Scientist: The binder covers a mostly helical patch of the target, with aromatic, polar and basic side chains, plus a loop near the C-terminus. The target is a ribosomal protein eL8/eL30/eS12/Gadd45 domain-containing protein from Clostridia.

Its sequence is: MNKKAYSMISLANKAGKLVSGEDAVRNSIRSGKVKLAIVAEDASDNTKKRFINSAAFYNTAIMTWGLKEELGSCIGKNERSVLGITDDNFSKSLEEKLELEGINKEKPGGDLLE

The starting design, a 91-residue minibinder, is: MSAFEELFRRIRRAADPERFRRKAAEFLREEFRDVPYSDEQRAFMRRVASMDEEELERAARGAGRLDPFERQFLAGYLRLRAALAREAERQ

Predicted structure:
Amino acid sequence: MNKKAYSMISLANKAGKLVSGEDAVRNSIRSGKVKLAIVAEDASDNTKKRFINSAAFYNTAIMTWGLKEELGSCIGKNERSVLGITDDNFSKSLEEKLELEGINKEKPGGDLLE
Amino acid sequence: MSAFEELFRRIRRAADPERFRRKAAEFLREEFRDVPYSDEQRAFMRRVASMDEEELERAARGAGRLDPFERQFLAGYLRLRAALAREAERQ
Repeated sequence: MNKKAYSMISLANKAGKLVSGEDAVRNSIRSGKVKLAIVAEDASDNTKKRFINSAAFYNTAIMTWGLKEELGSCIGKNERSVLGITDDNFSKSLEEKLELEGINKEKPGGDLLE
Repeated sequence: MSAFEELFRRIRRAADPERFRRKAAEFLREEFRDVPYSDEQRAFMRRVASMDEEELERAARGAGRLDPFERQFLAGYLRLRAALAREAERQ
């Protein structure tokens, strides 16, 4: 059912447009490199809250979708609670696919203090 | 400007602003634990985290006087507070 979204993530990883793992994603969100973060549905509540709050603070789009085991395996790794897509085009394409499946994006607050 | 007003509207709507101030402080403590900031930067972060809604609104309106670090931090703090309020609405 969700094979296309996992395939899009696999392609982003092969293209060098993805970071994975909590520390790497956290650091990449802080530096503005992440265009879309994905946090697993089965990640702990603490992990989900931490990354949703981090994404909000750093004005980064985030979606809660996928399972830790599947997110890891589609990029050839062990389970992953969080991924970061670092490319605008991959991010928009994945976002669109997930929204068609009814997954909502957590919205950042926009540019407040220009 | 409307994005700024929308965030403040959400923050003001929160039933327990002290709770969200505490949750924001918890996030900031962890997020900035291992980053080397100057004493002046730390003082600014602490000041913003202690502001009530009226003080935050005044600070945001005066953001043109803030340096780039201070402006980025204040904007991020406002987004964080709005996200915490939004999360509570779903409960």

Colleague: Every structure, gain, loss and tie here is a computational estimate, not a measurement. Each variant is made from and compared with the baseline, the best design so far. Residues belong to the binder unless I assign them to the target.

Scientist: What does R71W do to complex formation?

Colleague: Complex formation is predicted to be disfavoured, so the baseline stays. R71, in helix 5, only grazes target L113, and tryptophan finds no lasting contact. L7 also loses its contact with target L112, so the bulky ring may disturb nearby packing.

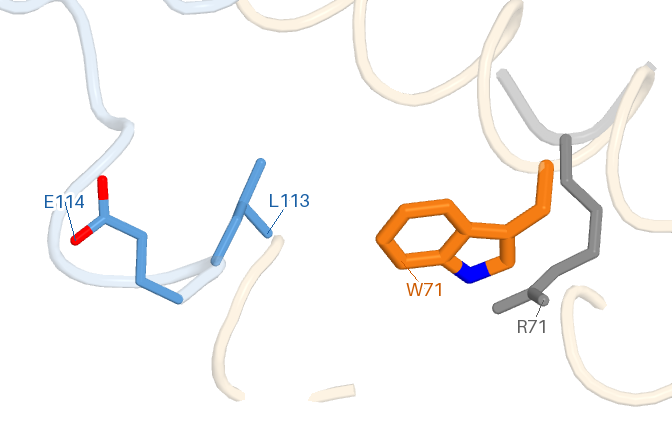
R71W beside target L113 and E114, with the old side chain gray, the new one orange and target residues blue. Dashes in these pictures mark polar contacts in a single prediction; the text follows the consensus of the predictions, so the two can differ.

Scientist: Would R79T+R90D be preferred over the baseline?

Colleague: No, the baseline is predicted to bind far better. In helix 5, R79 hydrogen-bonds to the backbone of target A56 and F57, and R90 forms a salt bridge with target E106. Threonine rests against target A56 and P108 without those bonds, while aspartate has the wrong charge for the bridge. Either mutation could be responsible, or both.

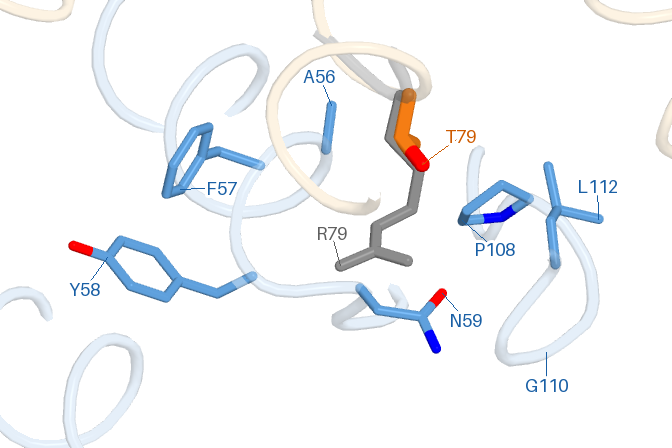
R79T with target residues including A56, F57, N59 and P108.

Scientist: Does F27I undermine what the baseline does well?

Colleague: Yes, it severely undermines predicted binding. F27, in helix 2, lies across target N53, S54 and F57. Isoleucine reaches only the first, the pose shifts, and E31 loses its salt bridge to target R26. A broad, flat ring probably covers this surface better than a branched chain.

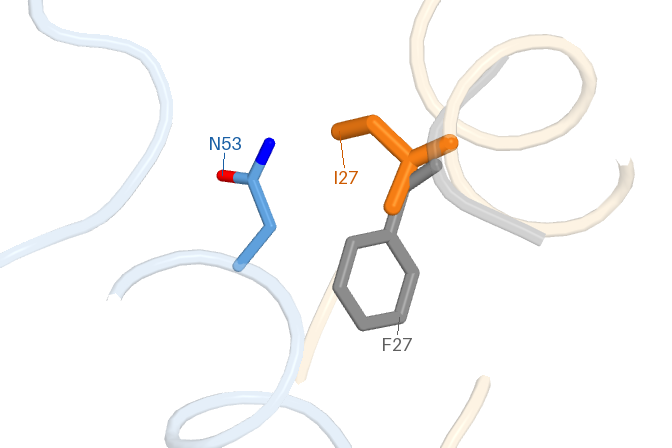
F27I with target N53, the old binder superimposed on the new pose.

Scientist: Does E87Q leave binding unchanged?

Colleague: No, predicted binding goes up, and this becomes the baseline. E87, in helix 5, hardly reaches target K49, whereas glutamine hydrogen-bonds to target N53. Its amide can both donate and accept hydrogen bonds, which plausibly suits an asparagine partner. R79 also gains contact with target P108.

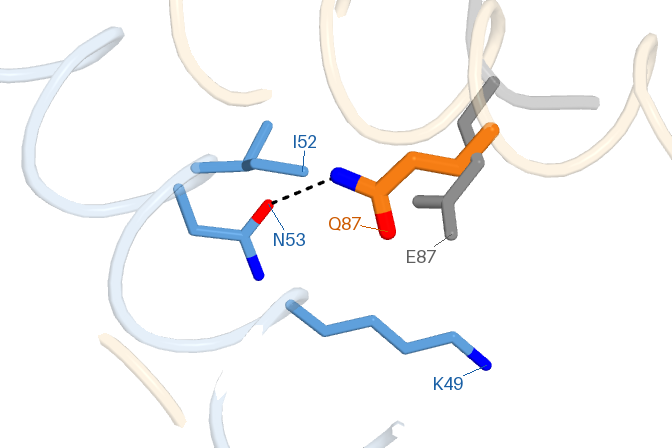
E87Q with target K49, I52 and N53.

Scientist: Would A75G hurt how the binder sticks?

Colleague: No real effect is predicted, and alanine stays. Its methyl group in helix 5 sits against target L112 and L113, which glycine only brushes. That small hydrophobic contact appears dispensable.

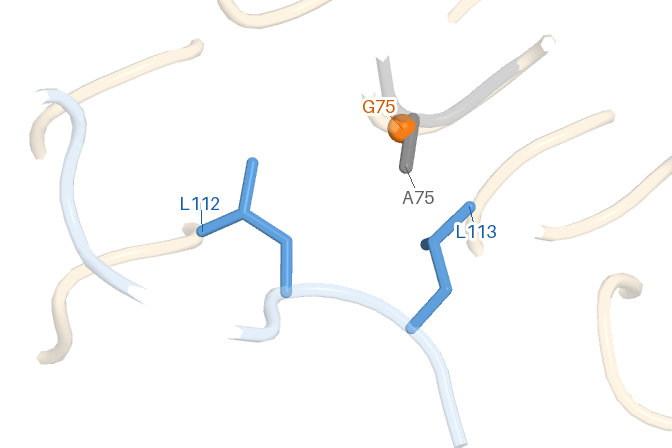
A75G with target L112 and L113.

Scientist: Would Q87L be a step backward?

Colleague: Yes, modelled binding worsens, so glutamine stays. Leucine cannot make the hydrogen bond to target N53 and finds no stable contact in its place. This supports the idea that the amide is what helps here.

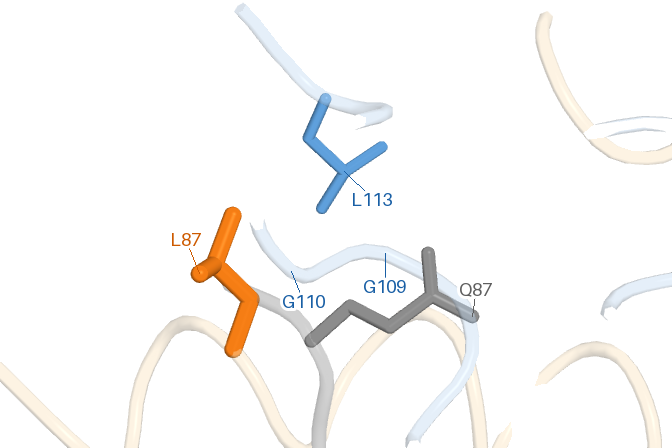
Q87L with target G109, G110 and L113, the old binder superimposed on the new pose.

Scientist: What is the outlook for complex formation with F4V?

Colleague: It is predicted to be essentially unaffected, and the baseline holds. F4, in helix 1, leans on target L112, which the smaller valine scarcely reaches. R79 also loses its packing against target A56, apparently at little cost.

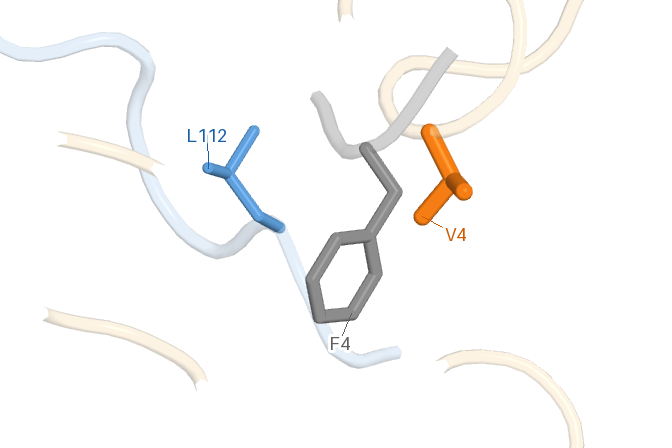
F4V with target L112.

Scientist: Would F32M be preferred for engaging the target?

Colleague: Yes, it is predicted to bind better, and it joins the baseline. F32, in helix 2, touches target F57, yet methionine has no persistent target contact. Instead, D34 and V35 settle against target R30, with D34 forming a salt bridge. E31 gives up its bridge to target R26 and its packing and backbone hydrogen bond with target R30. The gain may come indirectly from this rearrangement.

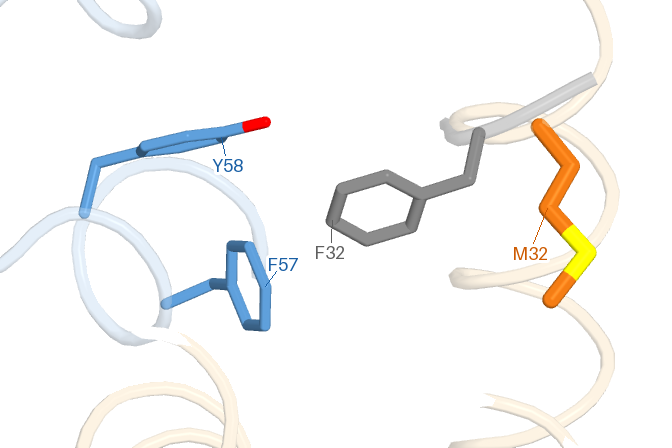
F32M with target F57 and Y58.

Scientist: Does E30N undermine the baseline?

Colleague: No, it keeps pace in the predictions, though it isn't adopted. E30, in helix 2, forms a salt bridge with target R50. Neutral asparagine loses it and merely skims target R30, suggesting that the bridge adds little.

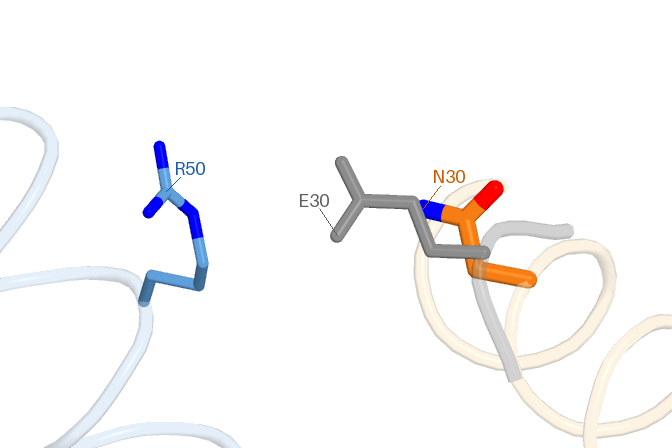
E30N with target R50.

Scientist: Does R86F leave binding as it is?

Colleague: Yes, computed binding is about the same, and arginine stays. Neither side chain holds a target contact from this helix 5 position. R79 loses its contact with target P108 without an evident penalty.

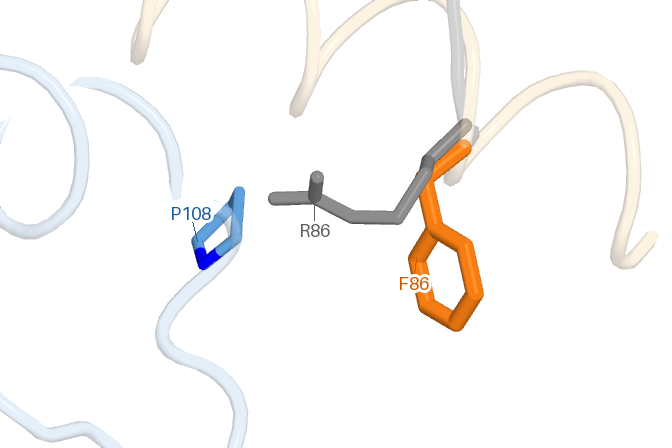
R86F with target P108.

Scientist: Would A63G hurt the binder's grip?

Colleague: No, little effect is expected, and the baseline stands. A63, in helix 4, touches target L113. With glycine, both this position and L74 lose contact with that leucine, another sign that packing on the target's tail is forgiving.

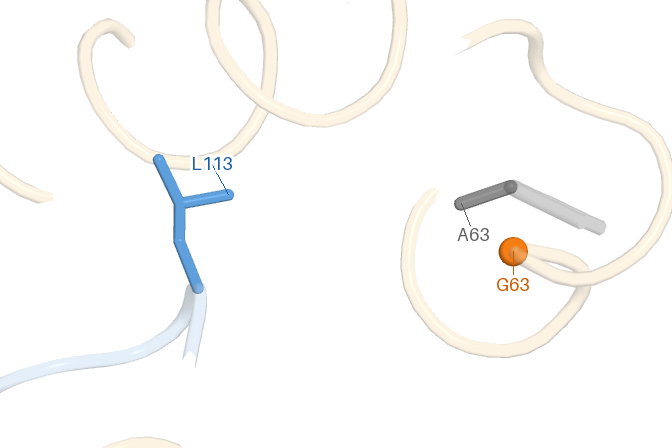
A63G with target L113.

Scientist: Would E30V+L80F set the binder back?

Colleague: Yes, predicted binding worsens sharply. Valine drops the bridge to target R50. L80, in helix 5, rests on target N53, while phenylalanine also reaches target A56, F57 and P108. The pose shifts, creating contacts elsewhere but separating D34 from target R30 and L7 from target L112. Since E30N is tolerated, I suspect the larger ring, though no variant isolates it. More contacts need not mean a better fit.

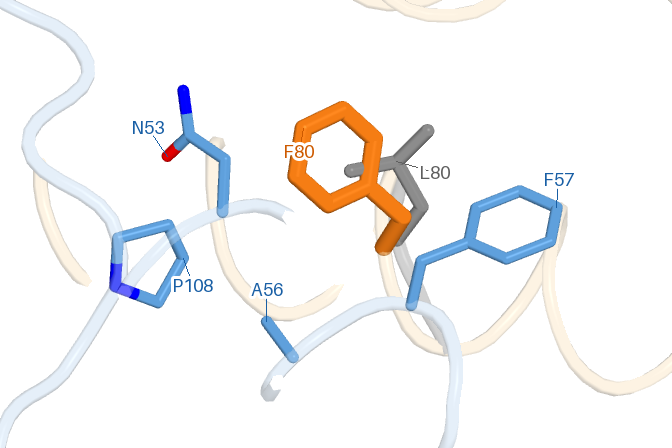
L80F with target N53, A56, F57 and P108, the old binder superimposed on the new pose.

Scientist: How does F4Y+E30L affect complex formation?

Colleague: It is predicted to make no real difference, so neither mutation is kept. F4 touches target L113 in this baseline, and tyrosine loses that contact. Leucine trades the salt bridge for glancing contact with target R30 and R50. Both positions again look tolerant.

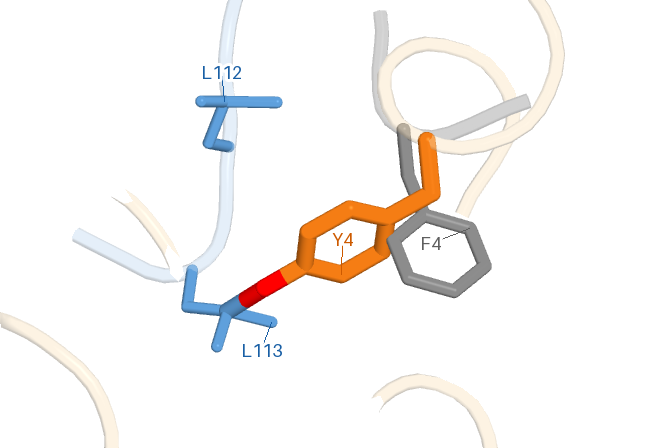
F4Y with target L112 and L113.

Scientist: Would D34W+G76I be preferred over the baseline?

Colleague: No, the baseline is expected to bind far better. The variant cannot be placed reliably on the target, so its contacts are unknown. Tryptophan removes the helix 2 charge that pairs with target R30. G76, in helix 5, lies just within reach of target A56 and F57, where isoleucine may not fit. The two effects can't be separated.

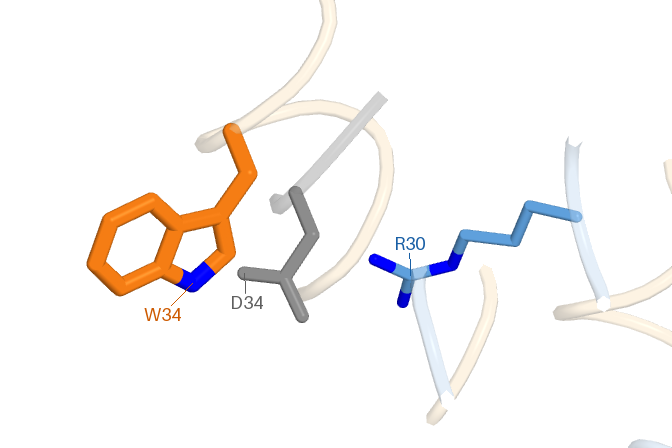
D34W with target R30, the variant superimposed on the earlier design's pose.

Scientist: Does F8Y+A82L undermine what the baseline has?

Colleague: No, it is predicted to build on it, and both mutations are carried forward. A82, in helix 5, has no lasting target contact, but leucine reaches target P108 as R79 lets go of it. A longer hydrophobic chain plausibly suits the proline ring. Position 8, in helix 1, holds no target contact either way, but I can't exclude a contribution from tyrosine.

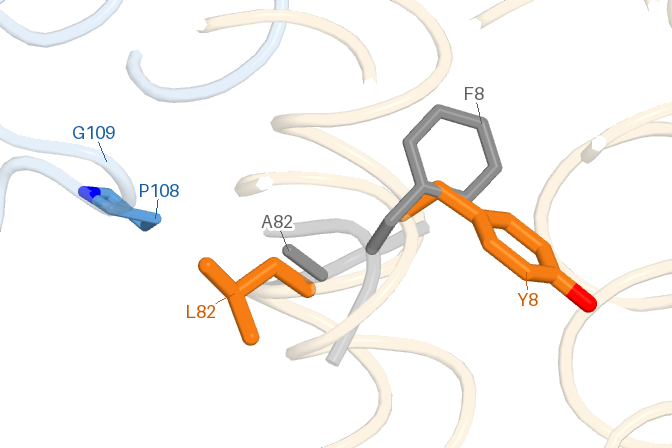
A82L and F8Y with target P108 and G109.

Scientist: Is binding unchanged with L80A?

Colleague: No, predicted binding goes down steeply. Leucine's contact with target N53 is lost, and alanine meets target F57 in a different pose. Together with the variant containing L80F, this suggests that leucine's size helps seat the binder.

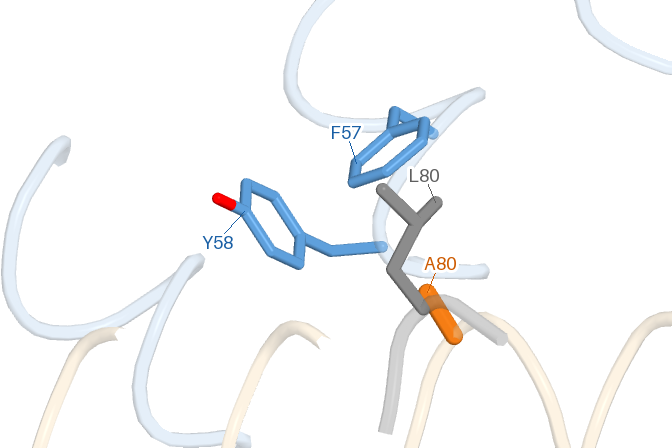
L80A with target F57 and Y58, the old binder superimposed on the new pose.

Scientist: Would R86G hurt how it sticks?

Colleague: No, the prediction shows no real effect, and the baseline is retained. R86 now grazes target P108, and glycine gives that up. With phenylalanine also tolerated, this side chain seems to matter little.

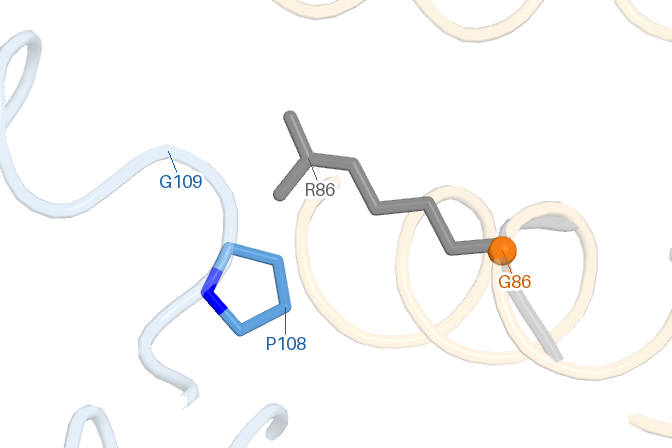
R86G with target P108 and G109.

Scientist: Would E31D be a step backward?

Colleague: No, in the predictions it's more like standing still, so glutamate stays. E31, in helix 2, forms a salt bridge with target R30 and both hydrogen-bonds to and rests against target Y58. Aspartate preserves these contacts, adding a bridge to target R26 and backbone hydrogen bonds with both arginines. D34 and V35 lose their packing against target R30, which may offset the additions.

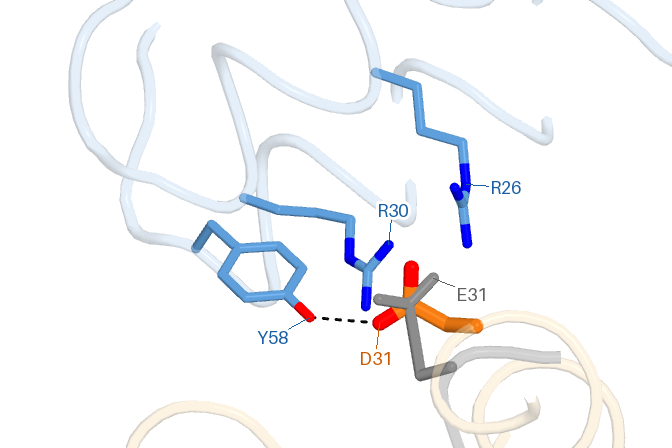
E31D with target R26, R30 and Y58.

Scientist: What does E31G do to complex formation?

Colleague: Complex formation is predicted to be strongly disfavoured, and no trustworthy pose emerges. Glycine removes the carboxylate linking target R30 and Y58, and may also loosen the helix. Since aspartate is tolerated, the acidic group probably matters more than its exact reach.

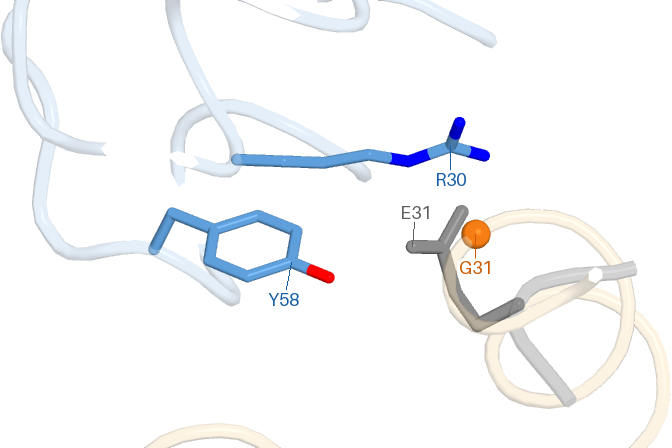
E31G with target R30 and Y58, the variant superimposed on the earlier design's pose.

Scientist: Which design comes out best overall?

Colleague: The one carrying F8Y+F32M+A82L+E87Q. It is predicted to bind far better than the starting design, and its interface is modelled with confidence.

Its sequence is: MSAFEELYRRIRRAADPERFRRKAAEFLREEMRDVPYSDEQRAFMRRVASMDEEELERAARGAGRLDPFERQFLAGYLRLRLALARQAERQ

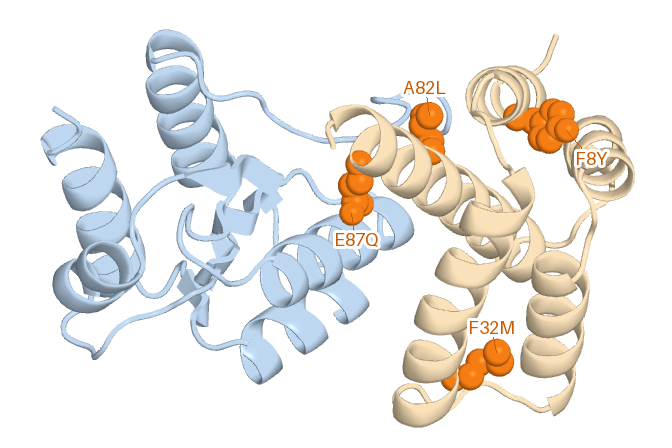
The whole final complex, with the target pale blue, the binder pale orange and side chains that differ from the start as orange spheres.

Scientist: So what does this target want from a binder?

Colleague: In helix 2, the predictions favour an aromatic ring at 27 over target N53, S54 and F57, and an acid at 31 joining target R30 and Y58. They prefer methionine to phenylalanine at 32, perhaps because D34 and V35 then meet target R30.

In helix 5, they favour leucine at 80 and a hydrogen-bonding amide at 87, both against target N53. They also support keeping R79 by target A56 and N59, R90 opposite target E106, and L82 on target P108 along with Y8 in helix 1, though that evidence comes from paired mutations.

Positions 4, 30, 63, 75 and 86 tolerate the mutations that can be judged there, without predicted gain. The predictions argue against losing the ring at 27, the acid at 31 or the amide at 87, shrinking L80, or placing tryptophan at 71. Extra bulk at 34, 76 or 80 is also suspect, although each appears only alongside another mutation.